# Editing a minibinder against YeaB

The target is the putative nudix hydrolase YeaB from Pseudomonadota.

Target sequence: MIPGLNAHDRGIPLDLFRYSSALRTVLEKHLEPFEPRVIAAGGRRAAAVCLTVCRDGDKPAIIVTRRSATLRAHSRQWALPGGRRDQGESAIEGALRELHEEVGLFAGGDAVLGVLDDYATRSGYVITPVVVWGDCDWRDLTPNPAEVDFLRPFPFRELARPDSPVLQRIAESDGEVLSMNFHDDVIYSPTGAMLYQFREVALFGRHTRVAHFEQPLFAWR

Starting binder: MTYEELYQISRNNKATRDYLAIHRRSGDTPANRRKFHQIWVPHFRSLAGMSKANAEKIAQRLLAE

Backbone model:
């Protein structure tokens, strides 16, 4: 039984793996009761990212980016569209601005389905994940080569794989590093943790937290 | 900051004003009010250490206007 489904869903087949207006409604219904945790930035930098739901034909997916080689510490790693918030900018404004700049998707506030927990990075950021209904096929997006090398859809069915998440201990921390399998590749935290929370909260209606998961050593700098 | 100062900062924020316009076009239904709170209470709480209680009061006040 998937937590968060109501009794009406039992009488009508629910297909989380088919792109539809009904899927959007389920995501909104799951996000509505979820209370996001807020982290005060303190001396840290504020950032926002998009968990953008697009379609790949009739299948729903989260858009992930491969970072440009100009971001040396993070080149060749999977990320979500996003970046530092400008001064005076809300997390939503920052997420939507970066979405447009990086992948060419112009989305207004009506595309926002909800927000997830703030995530504090070892590198000195507090990231606010914003869930966005992209309302397009991922192939219609236009990646900005100055920001990203390319885009890929992360299918919802792939998010739901039974062998994700992967939890690993490292000697430098008492916490476990969380990653998500992605075809023959791996997406590490922070991105992995935010994708995991999206799966748990938005797809499955579980109120799962991720702030306690550790980040791989290469993300500490 | 006082509650009234926090309210004025929140009210004058461009993203908040733009979303309130969307809310008015979409209708002031219980579901739409809950969506506004889910999205905007976290944002208001990030403003100058605003408490959850103040953020919820501000959200409720903005929706009533």
């Amino acid at each position: 039984m998937i937590p968060g489904l109501n009794a009406h869903d039992r009488g009508i087949p629910l297909d989380l793996f088919r792109y539809s207006s009904a899927l959007r409604t389920v995501l909104e219904k799951h996000l509505e009761p979820f209370e996001p945790r807020v982290i005060a930035a303190g001396g840290r930098r504020a950032a926002a990212v998009c968990l953008t739901v697009c379609r790949d034909g009739d299948k729903p997916a989260i858009i992930v980016t491969r970072r440009s080689a100009t971001l040396r510490a993070h080149s060749r790693q999977w990320a979500l569209p996003g970046g530092r918030r400008d001064q005076g900018e809300s997390a939503i404004e920052g997420a939507l601005r970066e979405l447009h700049e990086e992948v060419g998707l112009f989305a207004g506030g009506d595309a926002v389905l909800g927000v997830l927990d703030d995530y504090a990075t070892r590198s000195g950021y507090v990231i606010t994940p914003v869930v966005v209904w992209g309302d397009c096929d991922w192939r219609d997006l236009t990646p900005n080569p100055a920001e990203v090398d390319f885009l890929r859809p992360f299918p919802f069915r792939e998010l739901a794989r039974p062998d994700s998440p992967v939890l690993q201990r490292i000697a430098e921390s008492d916490g476990e590093v969380l990653s998500m399998n992605f075809h023959d590749d791996v997406i590490y935290s922070p991105t992995g943790a935010m994708l995991y929370q999206f799966r748990e909260v938005a797809l499955f209606g579980r109120h799962t937290r991720v702030a306690h998961f550790e980040q791989p050593l290469f993300a500490w700098r | 900051m006082t509650y009234e100062e926090l309210y004025q900062i929140s009210r004058n924020n461009k993203a908040t004003r733009d979303y309130l316009a969307i809310h008015r076009r979409s209708g002031d239904t219980p579901a739409n009010r809950r969506k506004f709170h889910q999205i905007w209470v976290p944002h208001f709480r990030s403003l100058a250490g605003m408490s959850k209680a103040n953020a919820e009061k501000i959200a409720q006040r903005l929706l009533a206007e």

All structures and binding outcomes here are computational predictions, and none has been measured.

## Round 1: I22→M

The binder's I22, in helix 2, rests against target G109 and D110. Changing it to methionine is predicted to improve binding, and this variant becomes the incumbent, the design on which further edits are made.

M22 touches only D110, and neighbouring contacts shift: binder N13 now lies against target E93, while binder K35 loses its hydrogen bond to the backbone of target V112. A flexible, unbranched side chain may let the helix settle differently.

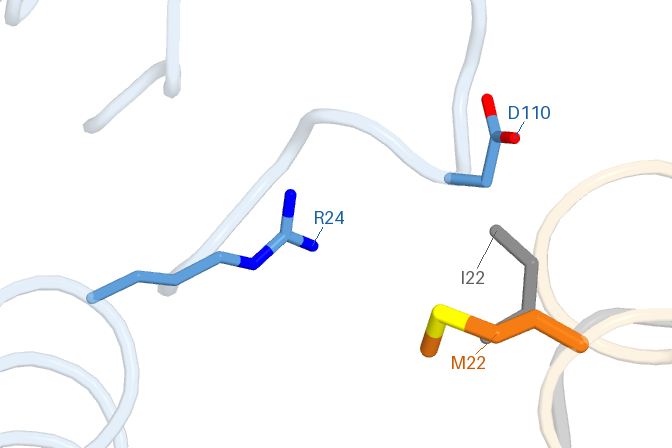
I22→M near target R24 and D110, with the old binder laid onto the new pose, the old side chain gray, the new one orange and target residues blue. Throughout, dashed lines are the polar contacts of just the one model drawn; a bond that most other predictions lack is treated as absent in the text.

## Round 2: H43→L

In binder helix 3, H43 hydrogen-bonds to target S90 and contacts I92. With leucine here, the design ranks far worse and cannot be placed reliably on the target. Leucine's side chain cannot make that hydrogen bond, which may explain the drop.

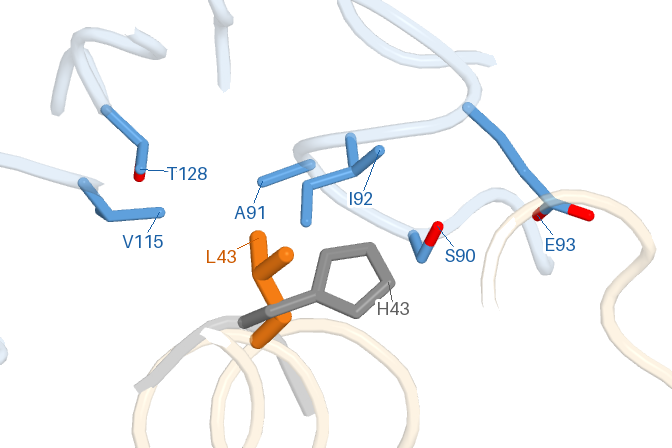
H43→L laid onto the incumbent's pose, near target S90, I92 and E93.

## Round 3: F44→L

Next door, binder F44 also leans on target S90. Leucine is predicted to be strongly deleterious, leaving the binding mode uncertain. The larger aromatic ring may fill space at the interface or support the binder's own fold.

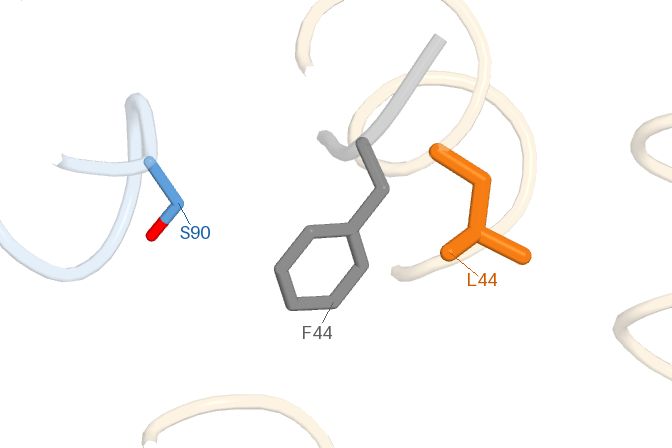
F44→L beside target S90.

## Round 4: A31→L

The binder's A31, in helix 3, only grazes target E32. The leucine variant ranks worse, with no dependable model of the complex. A bulkier hydrophobic group may fit poorly beside the charged glutamate.

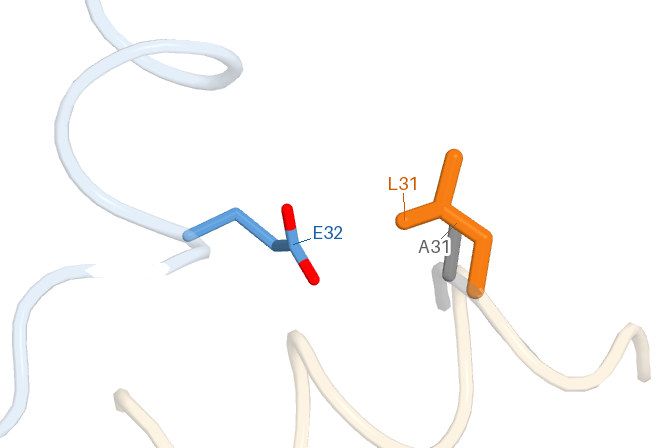
A31→L laid onto the incumbent's pose, beside target E32.

## Round 5: D18→T

Binder D18, in helix 2, hydrogen-bonds to the backbone of target G109 but sits near another negative charge, target D110. Threonine is predicted to impair binding severely, and the binder's placement becomes unclear. Aspartate's backbone contact may be worth more than any relief from repulsion.

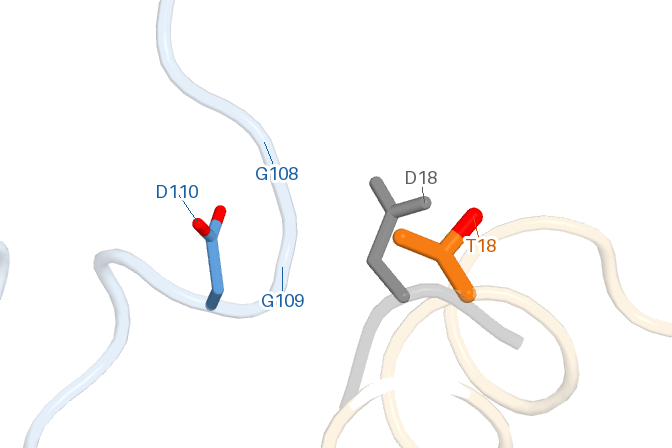
D18→T with target G108, G109 and D110.

## Round 6: Q38→R

From helix 3, binder Q38 touches target L31 and P36 and hydrogen-bonds to the backbone at F34 and V115. Arginine ranks far worse and yields no trustworthy pose. Glutamine's amide both donates and accepts hydrogen bonds, so the longer, donor-only arginine probably cannot satisfy the same partners.

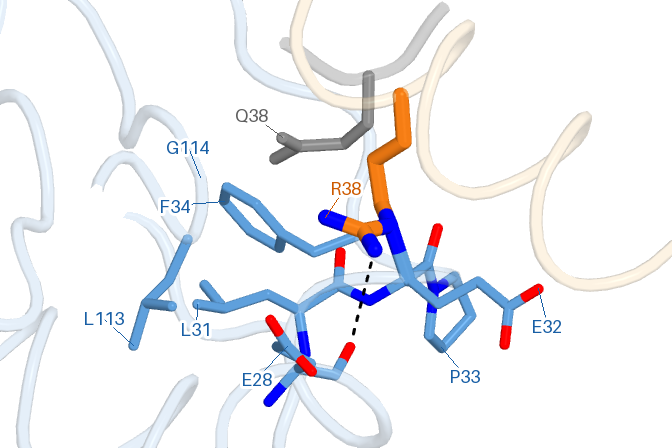
Q38→R among target L31, E32, F34 and L113.

## Round 7: Y19→N

Y19, in binder helix 2, brushes target G109, D110 and V112. Asparagine is predicted to be highly deleterious, and no clear docking emerges. Such light contacts do not readily explain so large an effect.

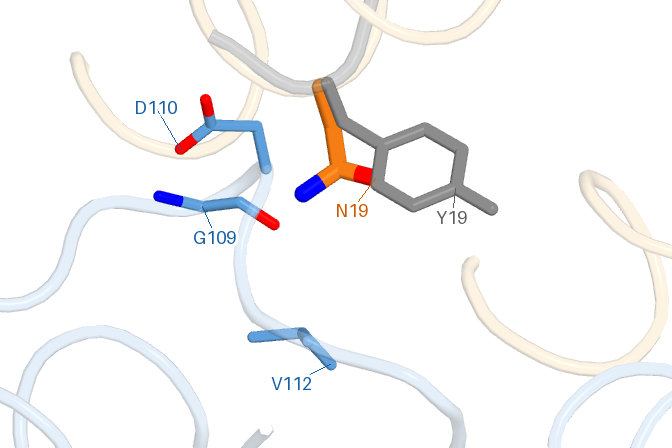
Y19→N laid onto the incumbent's pose, near target G109, D110 and V112.

## Round 8: N13→H

The binder's loop residue N13 hydrogen-bonds to target E93. Histidine is predicted to impair binding, and the complex is too uncertain to interpret. Its ring can form hydrogen bonds too, but perhaps not with the geometry of the smaller amide.

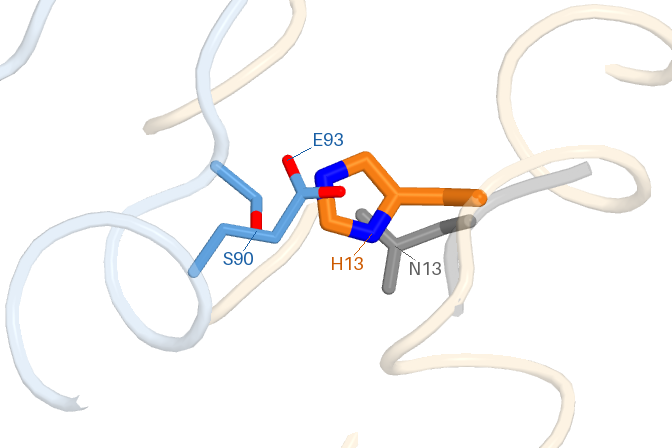
N13→H laid onto the incumbent's pose, near target S90 and E93.

## Round 9: P42→W

Binder P42, in helix 3, sits against target P36. The tryptophan variant ranks far worse, without a reliable placement. A site that suits proline's compact ring probably lacks room for an indole, and the edit could also alter the shape of the helix.

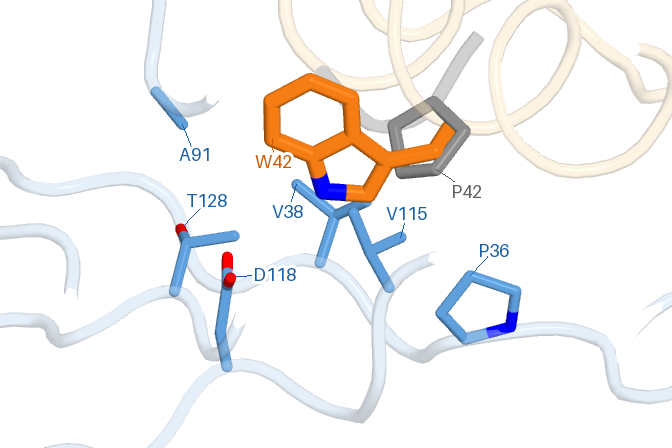
P42→W with target P36, V38 and V115.

## Round 10: Y19→R

This edit puts arginine in place of binder Y19, which lightly contacts target G109, D110 and V112. It is predicted to impair binding greatly, and the pose is unresolved despite the opposite charge available at D110. Since asparagine also fares badly, the aromatic ring may be what matters, perhaps by bracing the binder's helices.

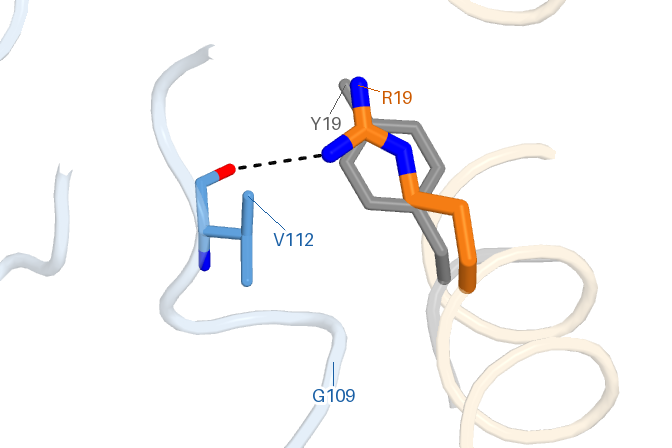
Y19→R near target G109 and V112.

## Round 11: A15→F

In binder helix 2, A15 makes only glancing contact with target I92 and G109. Phenylalanine is predicted to improve binding greatly, and it joins M22 in the incumbent.

The ring reaches target E93, L96, G108 and G109, probably filling a hollow between two target helices that alanine leaves open. Elsewhere, binder P42 gains contact with target V115, and binder S46 forms hydrogen bonds with target R85 and A91, suggesting a closer overall fit.

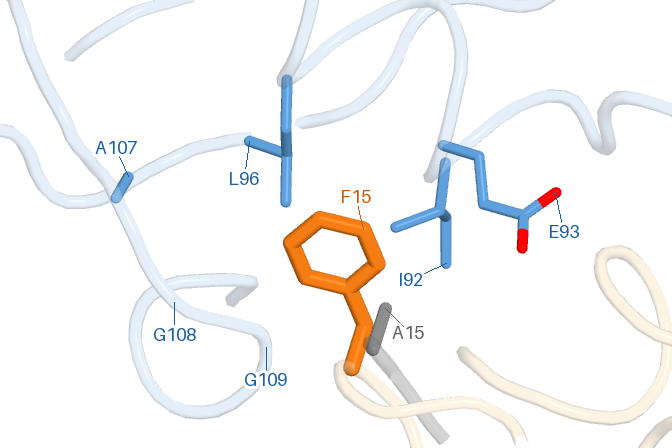
A15→F among target I92, E93, L96 and G109.

## Round 12: Q38→R

With F15 in place, binder Q38 contacts target L31, E32 and P36 and hydrogen-bonds to the backbone at F34 and V115. Arginine again ranks far worse, with no credible pose. The gain on helix 2 apparently cannot compensate for disturbing this glutamine.

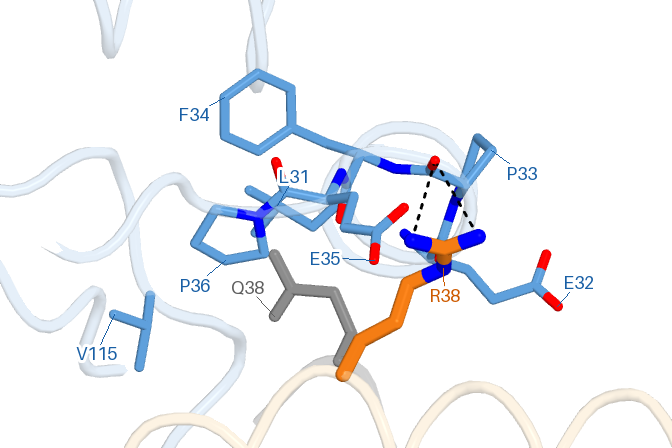
Q38→R with target L31, F34, P36 and V115.

## Round 13: S26→K

The binder's S26, in helix 2, has no consistent contact with the target. Lysine here is predicted to be strongly deleterious. It brings a positive charge close to target R24, and the contacts that binder P42 and S46 gained in round 11 disappear. Repulsion may be nudging the binder out of position.

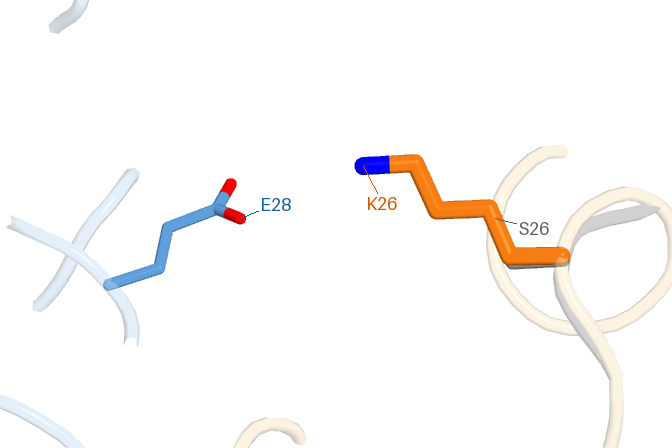
S26→K near target E28.

## Round 14: W40→M

Binder W40, in helix 3, lies against target I92. Methionine is predicted to be beneficial and is carried forward in the incumbent.

M40 itself makes no lasting target contact. Binder F15 now meets I92 while leaving target L96 and G108, and binder K35 and Q38 gain hydrogen bonds to the target backbone at V112 and L113, respectively. Binder D18 loses its bond to target G109. Removing the bulky indole may give neighbouring side chains room to settle.

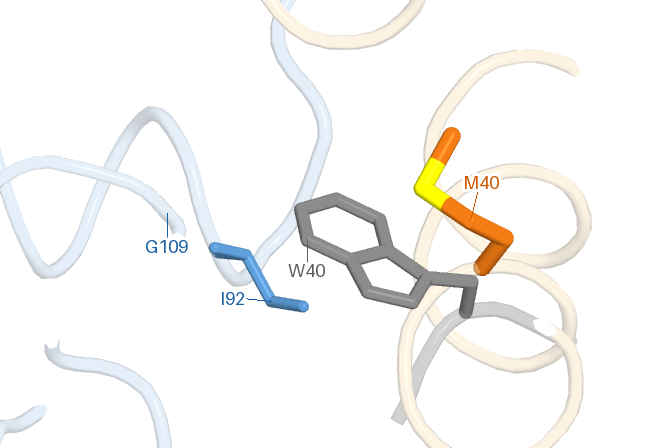
W40→M with target I92 and G109.

## Round 15: K52→R

In binder helix 4, K52 forms a salt bridge with target E35. Arginine is predicted to be neutral, so the incumbent keeps lysine. R52 makes the same bridge, suggesting that positive charge matters more here than its exact shape.

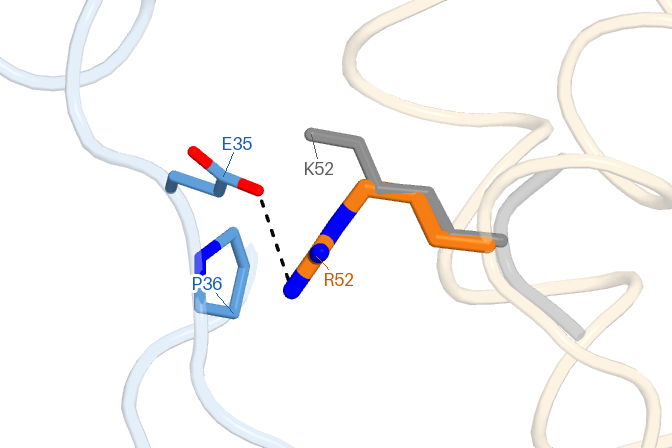
K52→R beside target E35 and P36.

## Round 16: I39→V

Binder I39, in helix 3, nestles against target V112. Valine ranks about the same, and the incumbent stands. The smaller side chain preserves that hydrophobic contact, which seems sufficient even though binder K35 loses its hydrogen bond to V112.

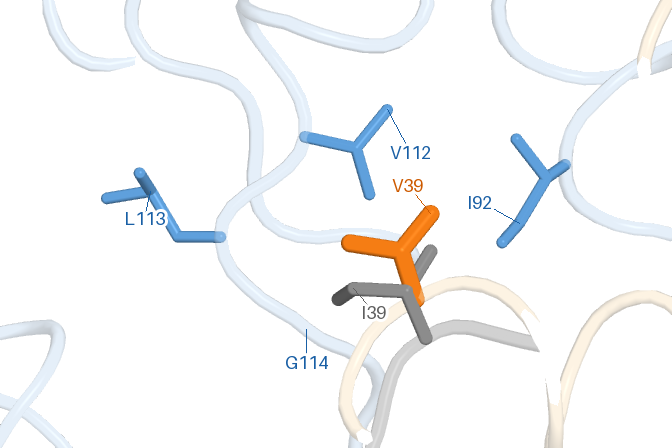
I39→V among target I92, V112, L113 and G114.

## Round 17: I39→E

Here glutamate replaces binder I39 at its contact with target V112. The variant ranks far worse and is set aside. E39 still touches V112, but binder K35 loses its hydrogen bond there, and binder R34 no longer rests against target E32. Valine loses the same K35 bond without penalty, so the likelier cause is a charge placed in hydrophobic surroundings.

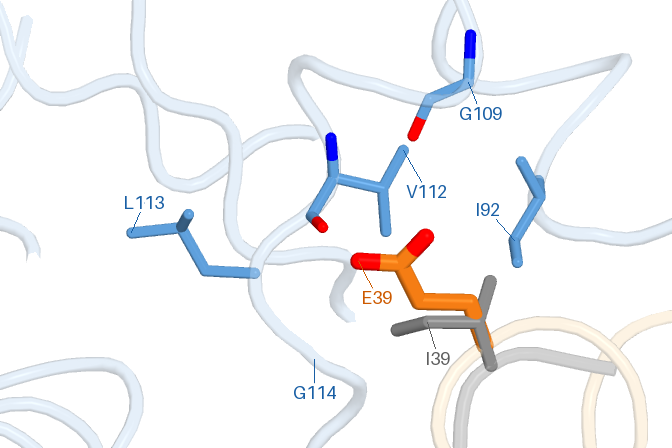
I39→E among target I92, G109, V112 and G114.

## What the predictions favor

The best design carries A15→F + I22→M + W40→M. It ranks far better than the start, and its interface is predicted with confidence.

Final binder: MTYEELYQISRNNKFTRDYLAMHRRSGDTPANRRKFHQIMVPHFRSLAGMSKANAEKIAQRLLAE

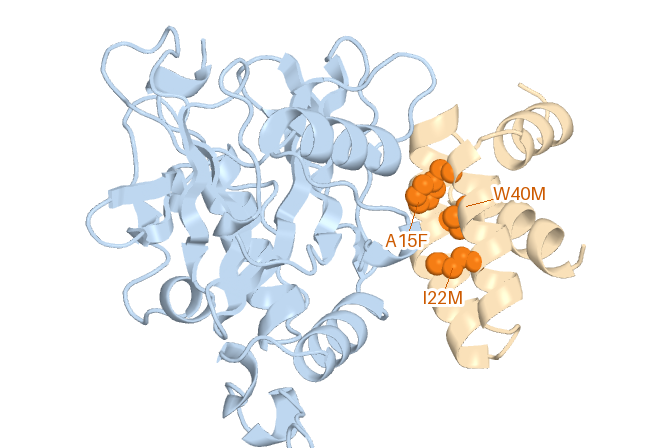
The final complex, with the target pale blue, the binder pale orange and side chains that differ from the start as orange spheres.

On binder helix 2, the predictions favor a large aromatic at position 15, facing target I92, E93 and G109. They prefer methionine to isoleucine at 22 and retain Y19 and D18, although contacts only partly explain those two. In the preceding loop, N13 supplies a compact hydrogen-bond partner for target E93.

Binder helix 3 carries much of the modelled interface. It favors glutamine at 38 for bonding to the target backbone, a branched hydrophobic residue at 39 against target V112, compact proline at 42, and histidine at 43 for bonding to target S90. Alanine at 31 and phenylalanine at 44 both outrank leucine, while methionine outranks tryptophan at 40. Binder R34, K35 and K52 pair with target E32, E28 and E35, respectively, and either lysine or arginine serves at 52.

The predictions argue against extra bulk at binder positions 31 and 42, a negative charge at 39, a positive charge at 26 near target R24, and replacing well-placed hydrogen-bonding side chains with ones of different reach or chemistry.